The surface this binder covers is made mostly of strands, with a stretch of helix and a few loops at its edges. It offers hydrophobic side chains interspersed with polar groups and exposed backbone. It belongs to a gamma-glutamylcyclotransferase from Schizophora, and the binder is a nanobody.

The target sequence: MQKSNYLISMANKFYYFGFGSNMLASRIHIQNPTAKRIGAGRLENYRLDFHTGSKNWLGAPATIVPTPGAHVYGAIWEIDMCNLKDLDDQESVPDGVYIPISVPVHSLTSDSSITCRAYHLTNQPQTEIHDSGAQNNIPFDRQPSKTYLKVLVKGARESGIPEDYVQWLRGIKHNGKEVPAMEEKLELDQVELSF

The starting nanobody: QVQLVESGGGLVQAGGSLRLSCAASESLFGFYYVGWFRQAPGPEREFVATIVIEEDSTYYRNSVKGRFTISRDNAKNTVYLQMNNMKPEDTAVYYCAALTQQDTTSSVPEIYWGQGTQVTVSS

The two are predicted to dock like this:
């Protein structure tokens, strides 16, 4: 589809809502070095959850699941339209791992709705994370790795996400596995989790 | 309540073709995407193809690109999957799924699933 030169000049960027490892600038910039963080966002009527497994992270990666009354915080990134395919490839869309969607995200910076591209797992969890006194009794096979959760916590703080949500992230049960190369590359040694 | 009904499954020889239909009980314009997923013997469904209704954008799993085509008929509220040059590894139960359109930040998204249709490719 071809737009006029004026419209093309004004519509050369899109917004991406990252609620997983791409909340952290040093992580997203590995494959998307020009991505510009706009601030934190809140997505209503979705919940953050974890499912499947990732060889790269040694645990379940994040997804979002339609859930009335729940919410997800994340980072809003501005990305050049010419990098849309690169982002889809990073999310392994061609391999059927994640599906791109478009969601209305409330920006905590501008206090307005921003339409963002986001991604959810093709295989969504059947049961949700429970808010028990034990900080989510996630089955072992759905637990994120220790390293992956550190990335989420660091990225959430860096993005200005509310502290009560950051504390909730720190309390998520993880499988104890570490990815040393990512711990070093993303400088995660100072990140503390509740477990 | 939205209902999705798949049809067109069956037995086909390797190299053959099938066309699946997913009939929605409501207008397709109420959905953000409609897509096809499949499940072979094993625990996980895998993505096959989606169509984003408003944009008419399509997405395909790499292993089906060039062989499968997703399309729609808005008047019939139906999404199709044309499967050509089929291979034994395409054998699965095929499911239609649809994610509802979100107009505002207060909208409640919903994903609907069909019951599935069996596709078997014999060698």
């Amino acid at each position: 589809m071809q737009k006029s030169n004026y419209l093309i000049s004004m519509a050369n960027k899109f917004y991406y809502f990252g609620f997983g490892s791409n909340m952290l600038a040093s992580r997203i910039h590995i494959q998307n070095p020009t991505a510009k963080r706009i601030g934190a966002g809140r997505l209503e009527n979705y919940r953050l959850d974890f499912h499947t497994g990732s060889k790269n992270w040694l645990g379940a990666p994040a997804t979002i699941v339609p859930t009335p009354g729940a919410h997800v915080y994340g980072a809003i990134w501005e990305i050049d339209m010419c990098n849309l395919k690169d982002l889809d490839d990073q999310e392994s869309v061609p391999d059927g791992v994640y599906i791109p969607i478009s969601v209305p995200v409330h920006s905590l910076t501008s206090d307005s709705s921003i339409t963002c591209r986001a991604y959810h797992l093709t295989n969504q969890p059947q049961t949700e994370i429970h808010d028990s006194g034990a900080q989510n009794n996630i089955p072992f096979d759905r637990q994120p790795s220790k390293t992956y959760l550190k990335v989420l916590v660091k990225g959430a703080r860096e993005s200005g996400i509310p502290e009560d949500y950051v504390q909730w992230l720190r309390g998520i049960k993880h499988n104890g596995k570490e990815v040393p190369a990512m711990e070093e590359k993303l400088e995660l040694d100072q990140v503390e989790l509740s477990f | 309540q939205v209902q999705l009904v798949e049809s067109g499954g069956g037995l086909v020889q390797a190299g053959g073709s099938l066309r699946l239909s997913c009939a929605a009980s409501e207008s397709l314009f109420g959905f953000y995407y409609v897509g096809w997923f499949r499940q072979a013997p094993g625990p996980e469904r895998e993505f096959v193809a989606t169509i984003v209704i408003e944009e008419d954008s399509t997405y395909y799993r790499n292993s089906v690109k060039g062989r499968f085509t997703i399309s729609r008929d808005n008047a019939k509220n139906t999404v199709y999957l044309q499967m050509n040059n089929m291979k034994p590894e395409d054998t699965a139960v095929y499911y239609c799924a649809a994610l509802t359109q979100q107009d505002t930040t207060s909208s409640v998204p919903e994903i609907y699933w069909g019951q599935g249709t069996q596709v078997t490719v014999s060698s």

Numbering runs sequentially along each chain, not by an antibody scheme. Every structure and every effect on binding here is computed, not measured. In each trial, a script mutates the best design so far, which we call the incumbent.

## Trial 1: Y33W + Q102Y

In CDR1, binder Y33 rests against target I99, I101 and H120, hydrogen-bonding to the histidine. In CDR3, Q102 bonds to target Y46 and touches P104. Should the binder carry Y33W + Q102Y, its predicted affinity holds about steady, so the incumbent stays.

W33 keeps target I99 and H120 but loses I101. Y102 bonds to target N45 and the E44 backbone, while binder S107 loses its bond to N45. Gains and losses may simply cancel.

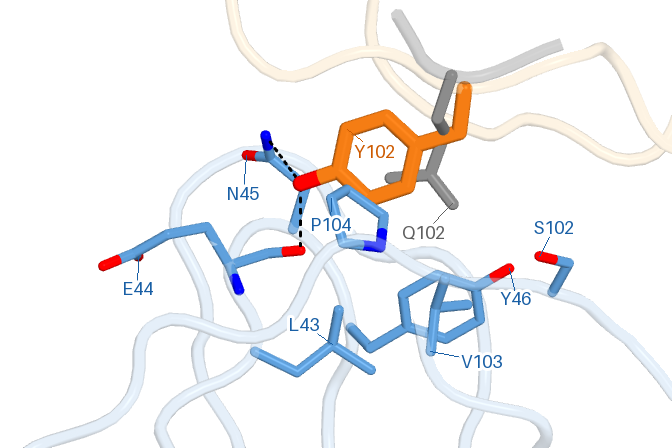
Q102Y near target E44, N45, Y46 and P104, with the old side chain gray, the new one orange and target residues blue. Throughout, dashed lines are the polar contacts of just the one model drawn; a bond that most other predictions lack is treated as absent in the text.

## Trial 2: P109A

Binder P109, in CDR3, sits against target N45, Y46 and P66. P109A greatly weakens predicted binding and is dropped.

Alanine still reaches target Y46 and P66 but not N45, and binder Q102 loses its bond to Y46. Proline's ring probably both fills this spot and holds the loop in shape.

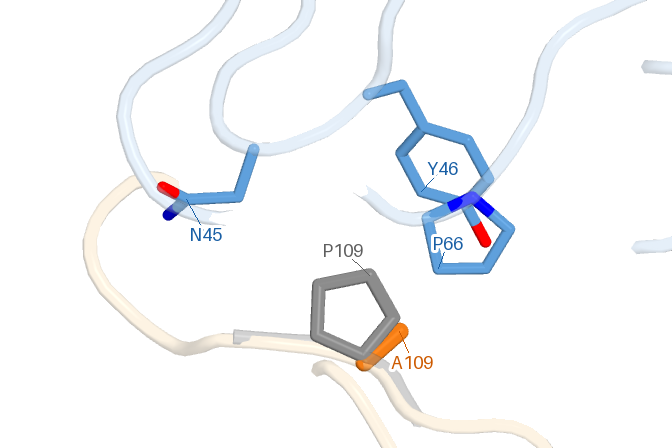
P109A with target N45, Y46 and P66.

## Trial 3: D103T + I111F

Neither of these binder CDR3 residues touches the target consistently. What is modeled here is D103T + I111F, and it appears to enhance binding. This becomes the incumbent.

The new side chains make no steady contact either, so the interface offers no explanation, and we cannot credit either mutation alone.

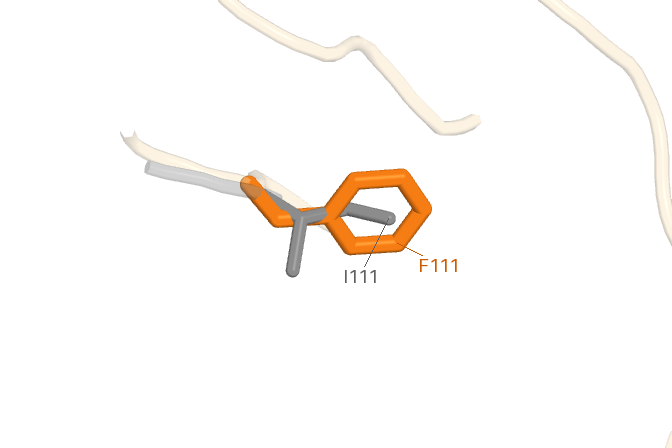
I111F, with no target residue close enough to draw.

## Trial 4: Y33V + Y59K + L99F + T105I

Binder Y33 engages target I99, I101 and H120, and Y59, in CDR2, meets target P100 and R117. In CDR3, L99 touches target I101, while T105 touches target P104 and S113. With all four mutations, predicted affinity falls sharply, and the incumbent stands.

No reliable pose emerges. Removing two aromatic rings and placing lysine near an arginine could both hurt, but the causes are tangled.

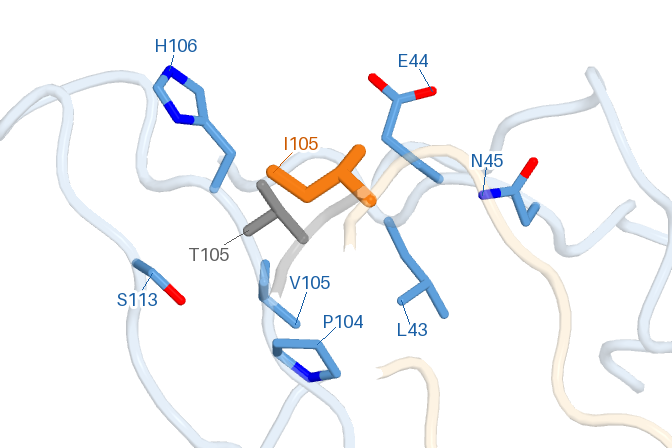
T105I, laid onto the earlier design's pose, near target P104, H106 and S113.

## Trial 5: F29S + L99R

Binder F29, in CDR1, has no lasting target contact, while L99 leans on target I101. F29S + L99R is predicted to weaken binding severely and is set aside.

The binder's placement becomes uncertain. Arginine may bring charge into a hydrophobic spot, or losing phenylalanine may unsettle CDR1.

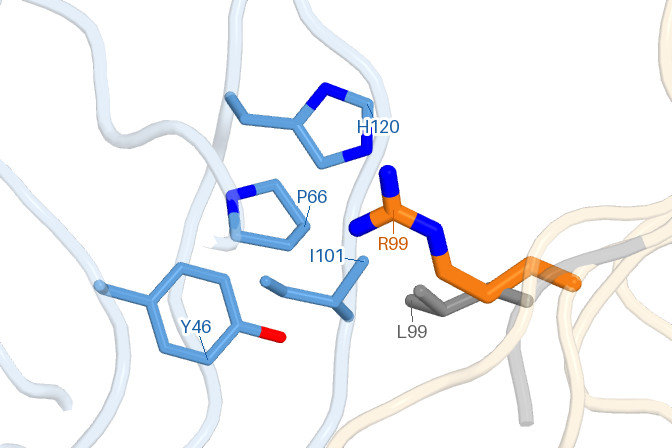
L99R with target Y46, P66, I101 and H120.

## Trial 6: Y32N

Binder Y32 lies against target I101 and S102. We model Y32N, and it appears to enhance binding, so it joins the incumbent.

Asparagine keeps the I101 contact and hydrogen-bonds to the backbone of target S102. Elsewhere, binder E55 gains a salt bridge with target R117, though Q102 loses its bond to target Y46. An exposed strand backbone plausibly suits a polar partner better than a bulky ring.

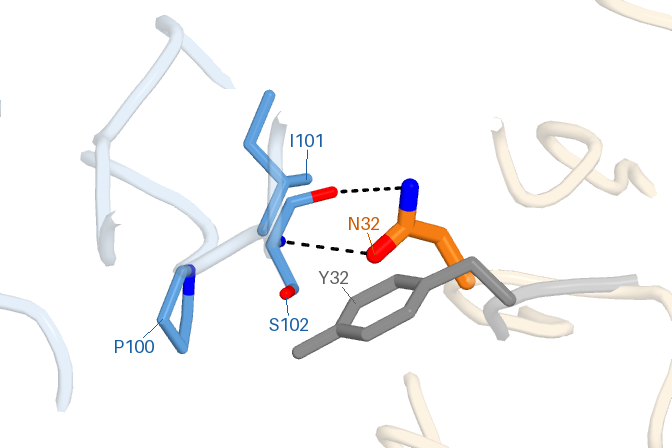
Y32N beside target P100, I101 and S102.

## Trial 7: G30S + N32E

Binder G30 makes no steady contact, and N32 holds target I101 and the S102 backbone. Should the binder carry G30S + N32E, its computed affinity stays about level, and the incumbent remains.

S30 finds no partner. E32 preserves the backbone bond and touches both target residues, so glutamate seems able to do asparagine's job.

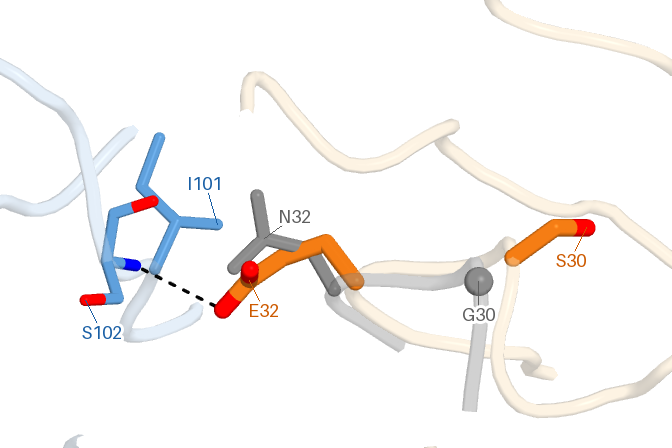
N32E and G30S with target I101 and S102.

## Trial 8: Y33Q + T50I + Y59T + Q101T

Binder Y33 covers target I99, I101 and H120, and Y59 covers target V93 and P100. Binder T50 only grazes target I99, as Q101 does target S102. The combination weakens predicted binding and is not kept.

I50 now presses against target I99, but Q33 retains only the H120 bond, T59 makes glancing contacts, and T101 has no steady partner. Lost hydrophobic coverage probably outweighs the gain.

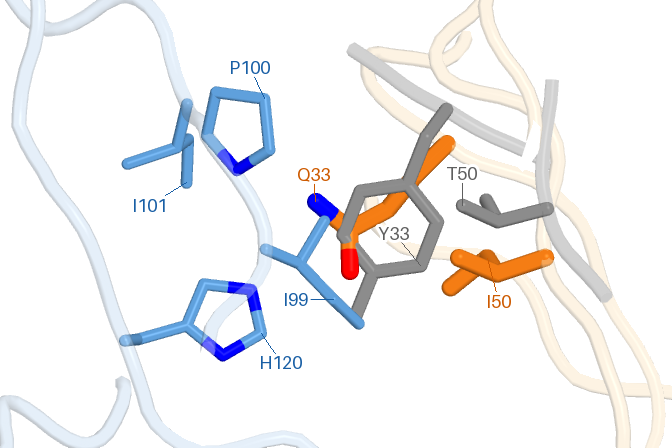
Y33Q and T50I with target I99, P100, I101 and H120.

## Trial 9: N32E

Binder N32, which touches target I101 and bonds to the S102 backbone, now changes alone. Modeled this way, N32E appears to leave binding essentially unaffected, and we keep asparagine.

The backbone bond again survives, although binder L99 slips off target I101. Both residues offer a side-chain oxygen, so hydrogen bonding may matter more here than charge.

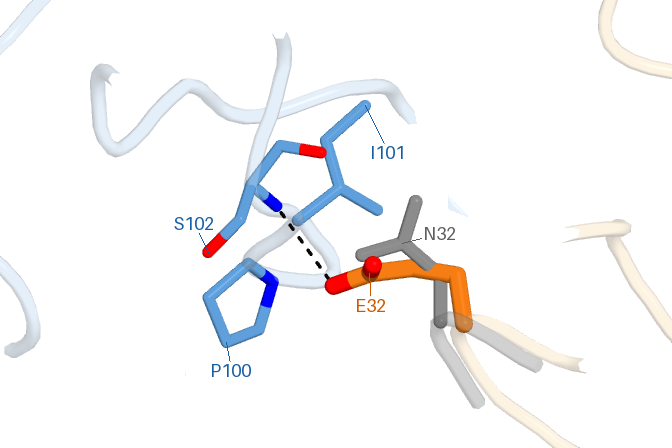
N32E beside target P100, I101 and S102.

## Trial 10: N32Y + Y33R + L99F + S106T

Binder N32, Y33 and L99 all touch target I101, with N32 also bonding to target S102 and Y33 to H120. The backbone of binder S106 bonds to target N45. With these mutations, expected affinity drops steeply, and the incumbent holds.

There is no trustworthy pose to inspect. The set reverses the helpful Y32N and alters two more partners of target I101, which may be too much disruption for one patch.

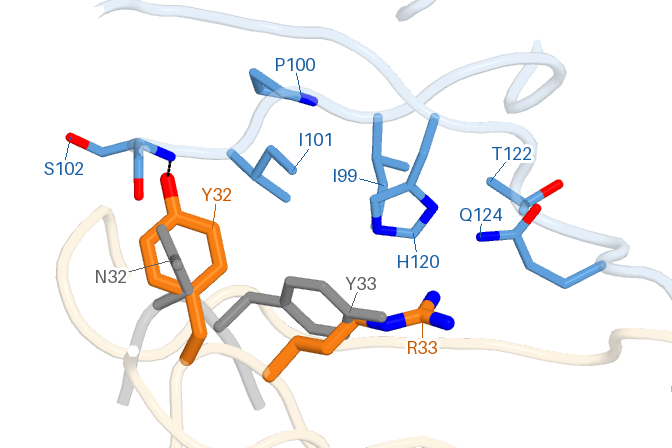
Y33R and N32Y near target I99, I101, S102 and H120.

## Trial 11: T50P + Y59H + L99D + S106P

Binder T50 brushes target I99, Y59 meets target V93 and P100, L99 meets target I101, and S106 bonds to target N45. Together, the mutations greatly weaken predicted binding and are discarded.

The complex is too uncertain to read. Prolines restrict the backbone and remove its hydrogen-bond donors, and aspartate suits hydrophobic surroundings poorly, so several causes are plausible.

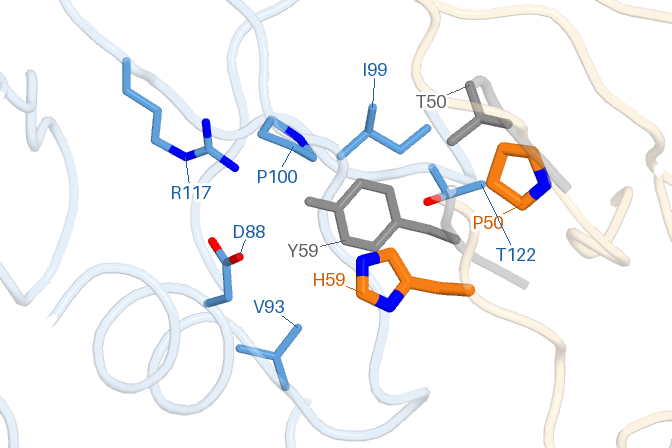
Y59H and T50P near target V93, I99, P100 and R117.

## Trial 12: Y33W + Y59L + V108A + F111I

Binder Y33 contacts target I99, I101 and H120, Y59 contacts target V93 and P100, and V108 contacts target N45 and P68. F111 has no steady partner. This set is modeled next, and it appears to enhance binding. All four mutations carry forward.

W33 and L59 both pack on target I99, with W33 still bonding to H120 and L59 touching V93. A108 keeps target N45, and the restored I111 reaches P66. The backbone of binder F47 gains a bond to target N123. A closer hydrophobic fit is a reasonable guess, though no mutation is isolated.

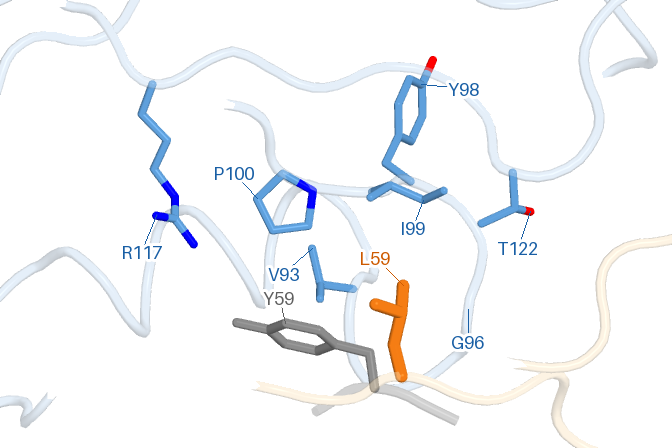
Y59L with target V93, G96, I99 and P100.

## Trial 13: P109L

Binder P109 still nestles against target N45, Y46 and P66. Should the binder carry P109L, its predicted affinity falls a long way, so proline stays.

Leucine touches the same residues, but the pose shifts. Binder F47 loses its bond to target N123, and T105 leaves target P104. With both a smaller and a larger replacement faring badly, proline's particular shape and rigidity look important.

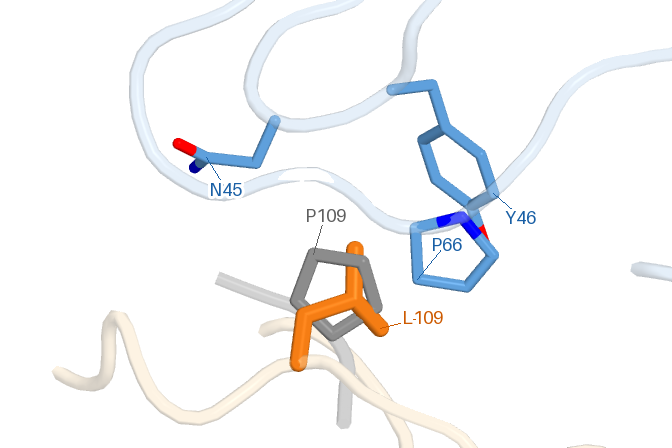
P109L with target N45, Y46 and P66.

## Trial 14: E55R + L99M

Binder E55 forms a salt bridge with target R117 but also sits near the like-charged target D88. Binder L99 now only skims target Y46, P66, I101 and H120. E55R + L99M weakens computed binding, and the incumbent is retained.

M99 packs more fully on target Y46 and I101, and R55 reaches target L84. But the salt bridge gives way to two neighboring positive charges, a likely cost, though methionine may contribute too.

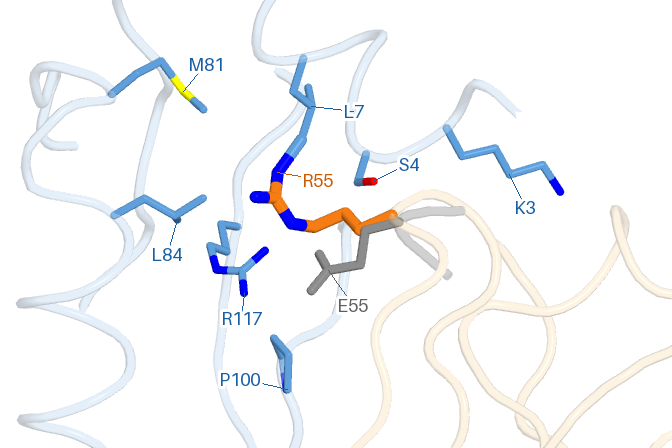
E55R near target L84, P100 and R117.

## Trial 15: A108L + I111L

Binder A108 touches target N45, and I111 touches target P66. In the modeled complex, A108L + I111L appears to leave binding about the same, and neither is adopted.

L108 extends to target P68, while L111 loses P66. One contact may be paying for the other.

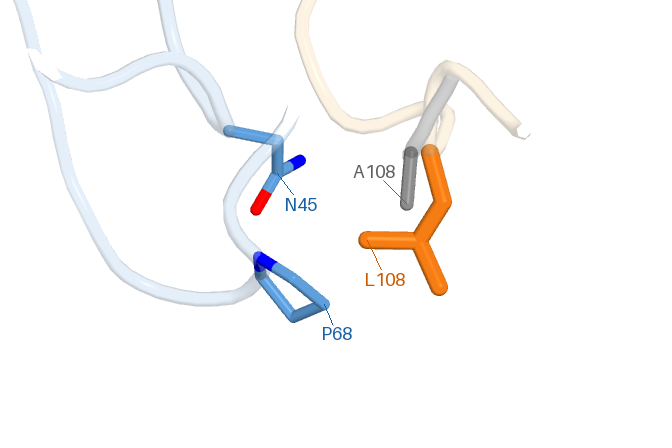
A108L with target N45 and P68.

## Trial 16: A108G

Binder A108 has just a methyl side chain, and its partner is target N45. With A108G, predicted affinity falls, so alanine remains.

Glycine hardly reaches N45. Binder S106 also loses its bond to that residue, and T105 lets go of target P104 and S113. Losses spreading along CDR3 suggest that glycine loosens the loop.

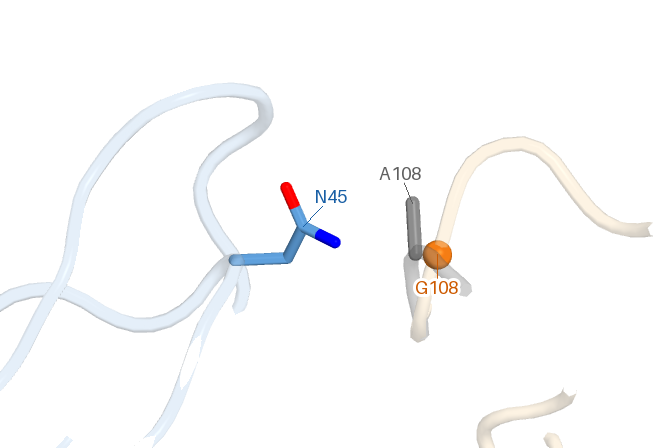
A108G beside target N45.

## Trial 17: I111Y

Binder I111 rests on target P66. I111Y is predicted to weaken binding and is left behind.

Tyrosine keeps P66 and adds a hydrogen bond to target Q124, while binder T105 loses target S113. These contacts do not clearly explain the decline, and since phenylalanine here belonged to an earlier improvement, we cannot simply blame the ring.

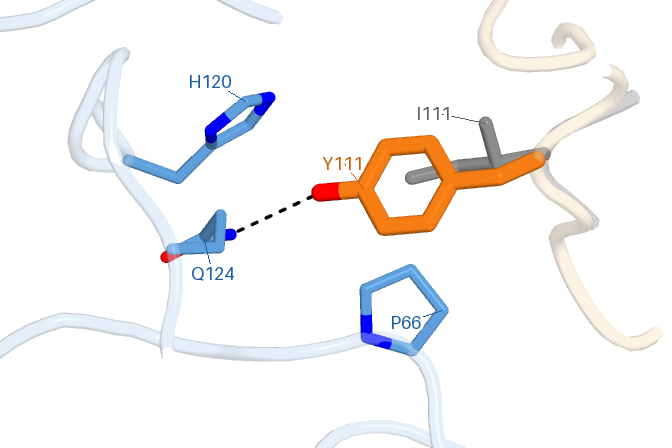
I111Y with target P66, H120 and Q124.

## Trial 18: N32R + L99I

Binder N32 touches target I101 and bonds to the S102 backbone, while L99 lightly contacts target Y46, P66, I101 and H120. We model N32R + L99I, and it appears to impair binding severely. The incumbent stays.

No dependable pose is found. Arginine lacks the side-chain oxygen that asparagine and glutamate share, and isoleucine's branching may disturb CDR3. Either could be responsible.

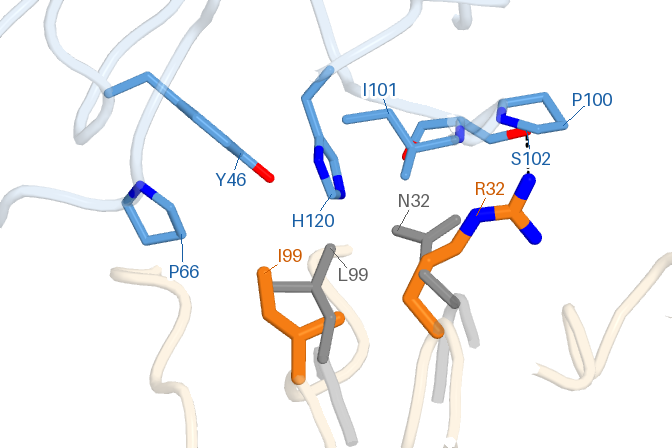
N32R and L99I near target Y46, I101, S102 and H120.

## What the predictions favor

The best design overall comes from trial 12. It differs from the start by Y32N + Y33W + Y59L + D103T + V108A, and is predicted to bind far better, with a confidently modeled interface.

Its sequence: QVQLVESGGGLVQAGGSLRLSCAASESLFGFNWVGWFRQAPGPEREFVATIVIEEDSTLYRNSVKGRFTISRDNAKNTVYLQMNNMKPEDTAVYYCAALTQQTTTSSAPEIYWGQGTQVTVSS

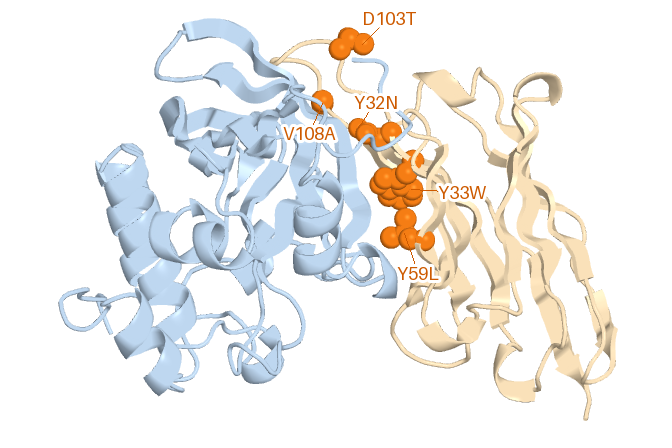
The final complex, with the target pale blue, the binder pale orange and side chains that differ from the start as orange spheres.

Around target V93, I99 and H120, the predictions favor hydrophobic cover: an aromatic residue at binder position 33 that also bonds to the histidine, accompanied by leucine at 59. Beside the target S102 backbone, they favor a hydrogen-bonding asparagine or glutamate at binder position 32. An acidic residue at 55 seems to suit target R117, and framework F47 extends the interface to target G96, T122 and N123.

Against target N45, Y46 and P66, the predictions favor a well-shaped CDR3, with proline at 109, alanine or a larger aliphatic residue at 108, isoleucine at 111, and the backbones of S106 and S107 bonded to N45.

They argue against replacing binder P109, or putting glycine at 108 or tyrosine at 111. More tentatively, avoid arginine at 32 or 55 and leave binder L99 alone: every variant that changes that leucine fares worse, though always alongside other mutations.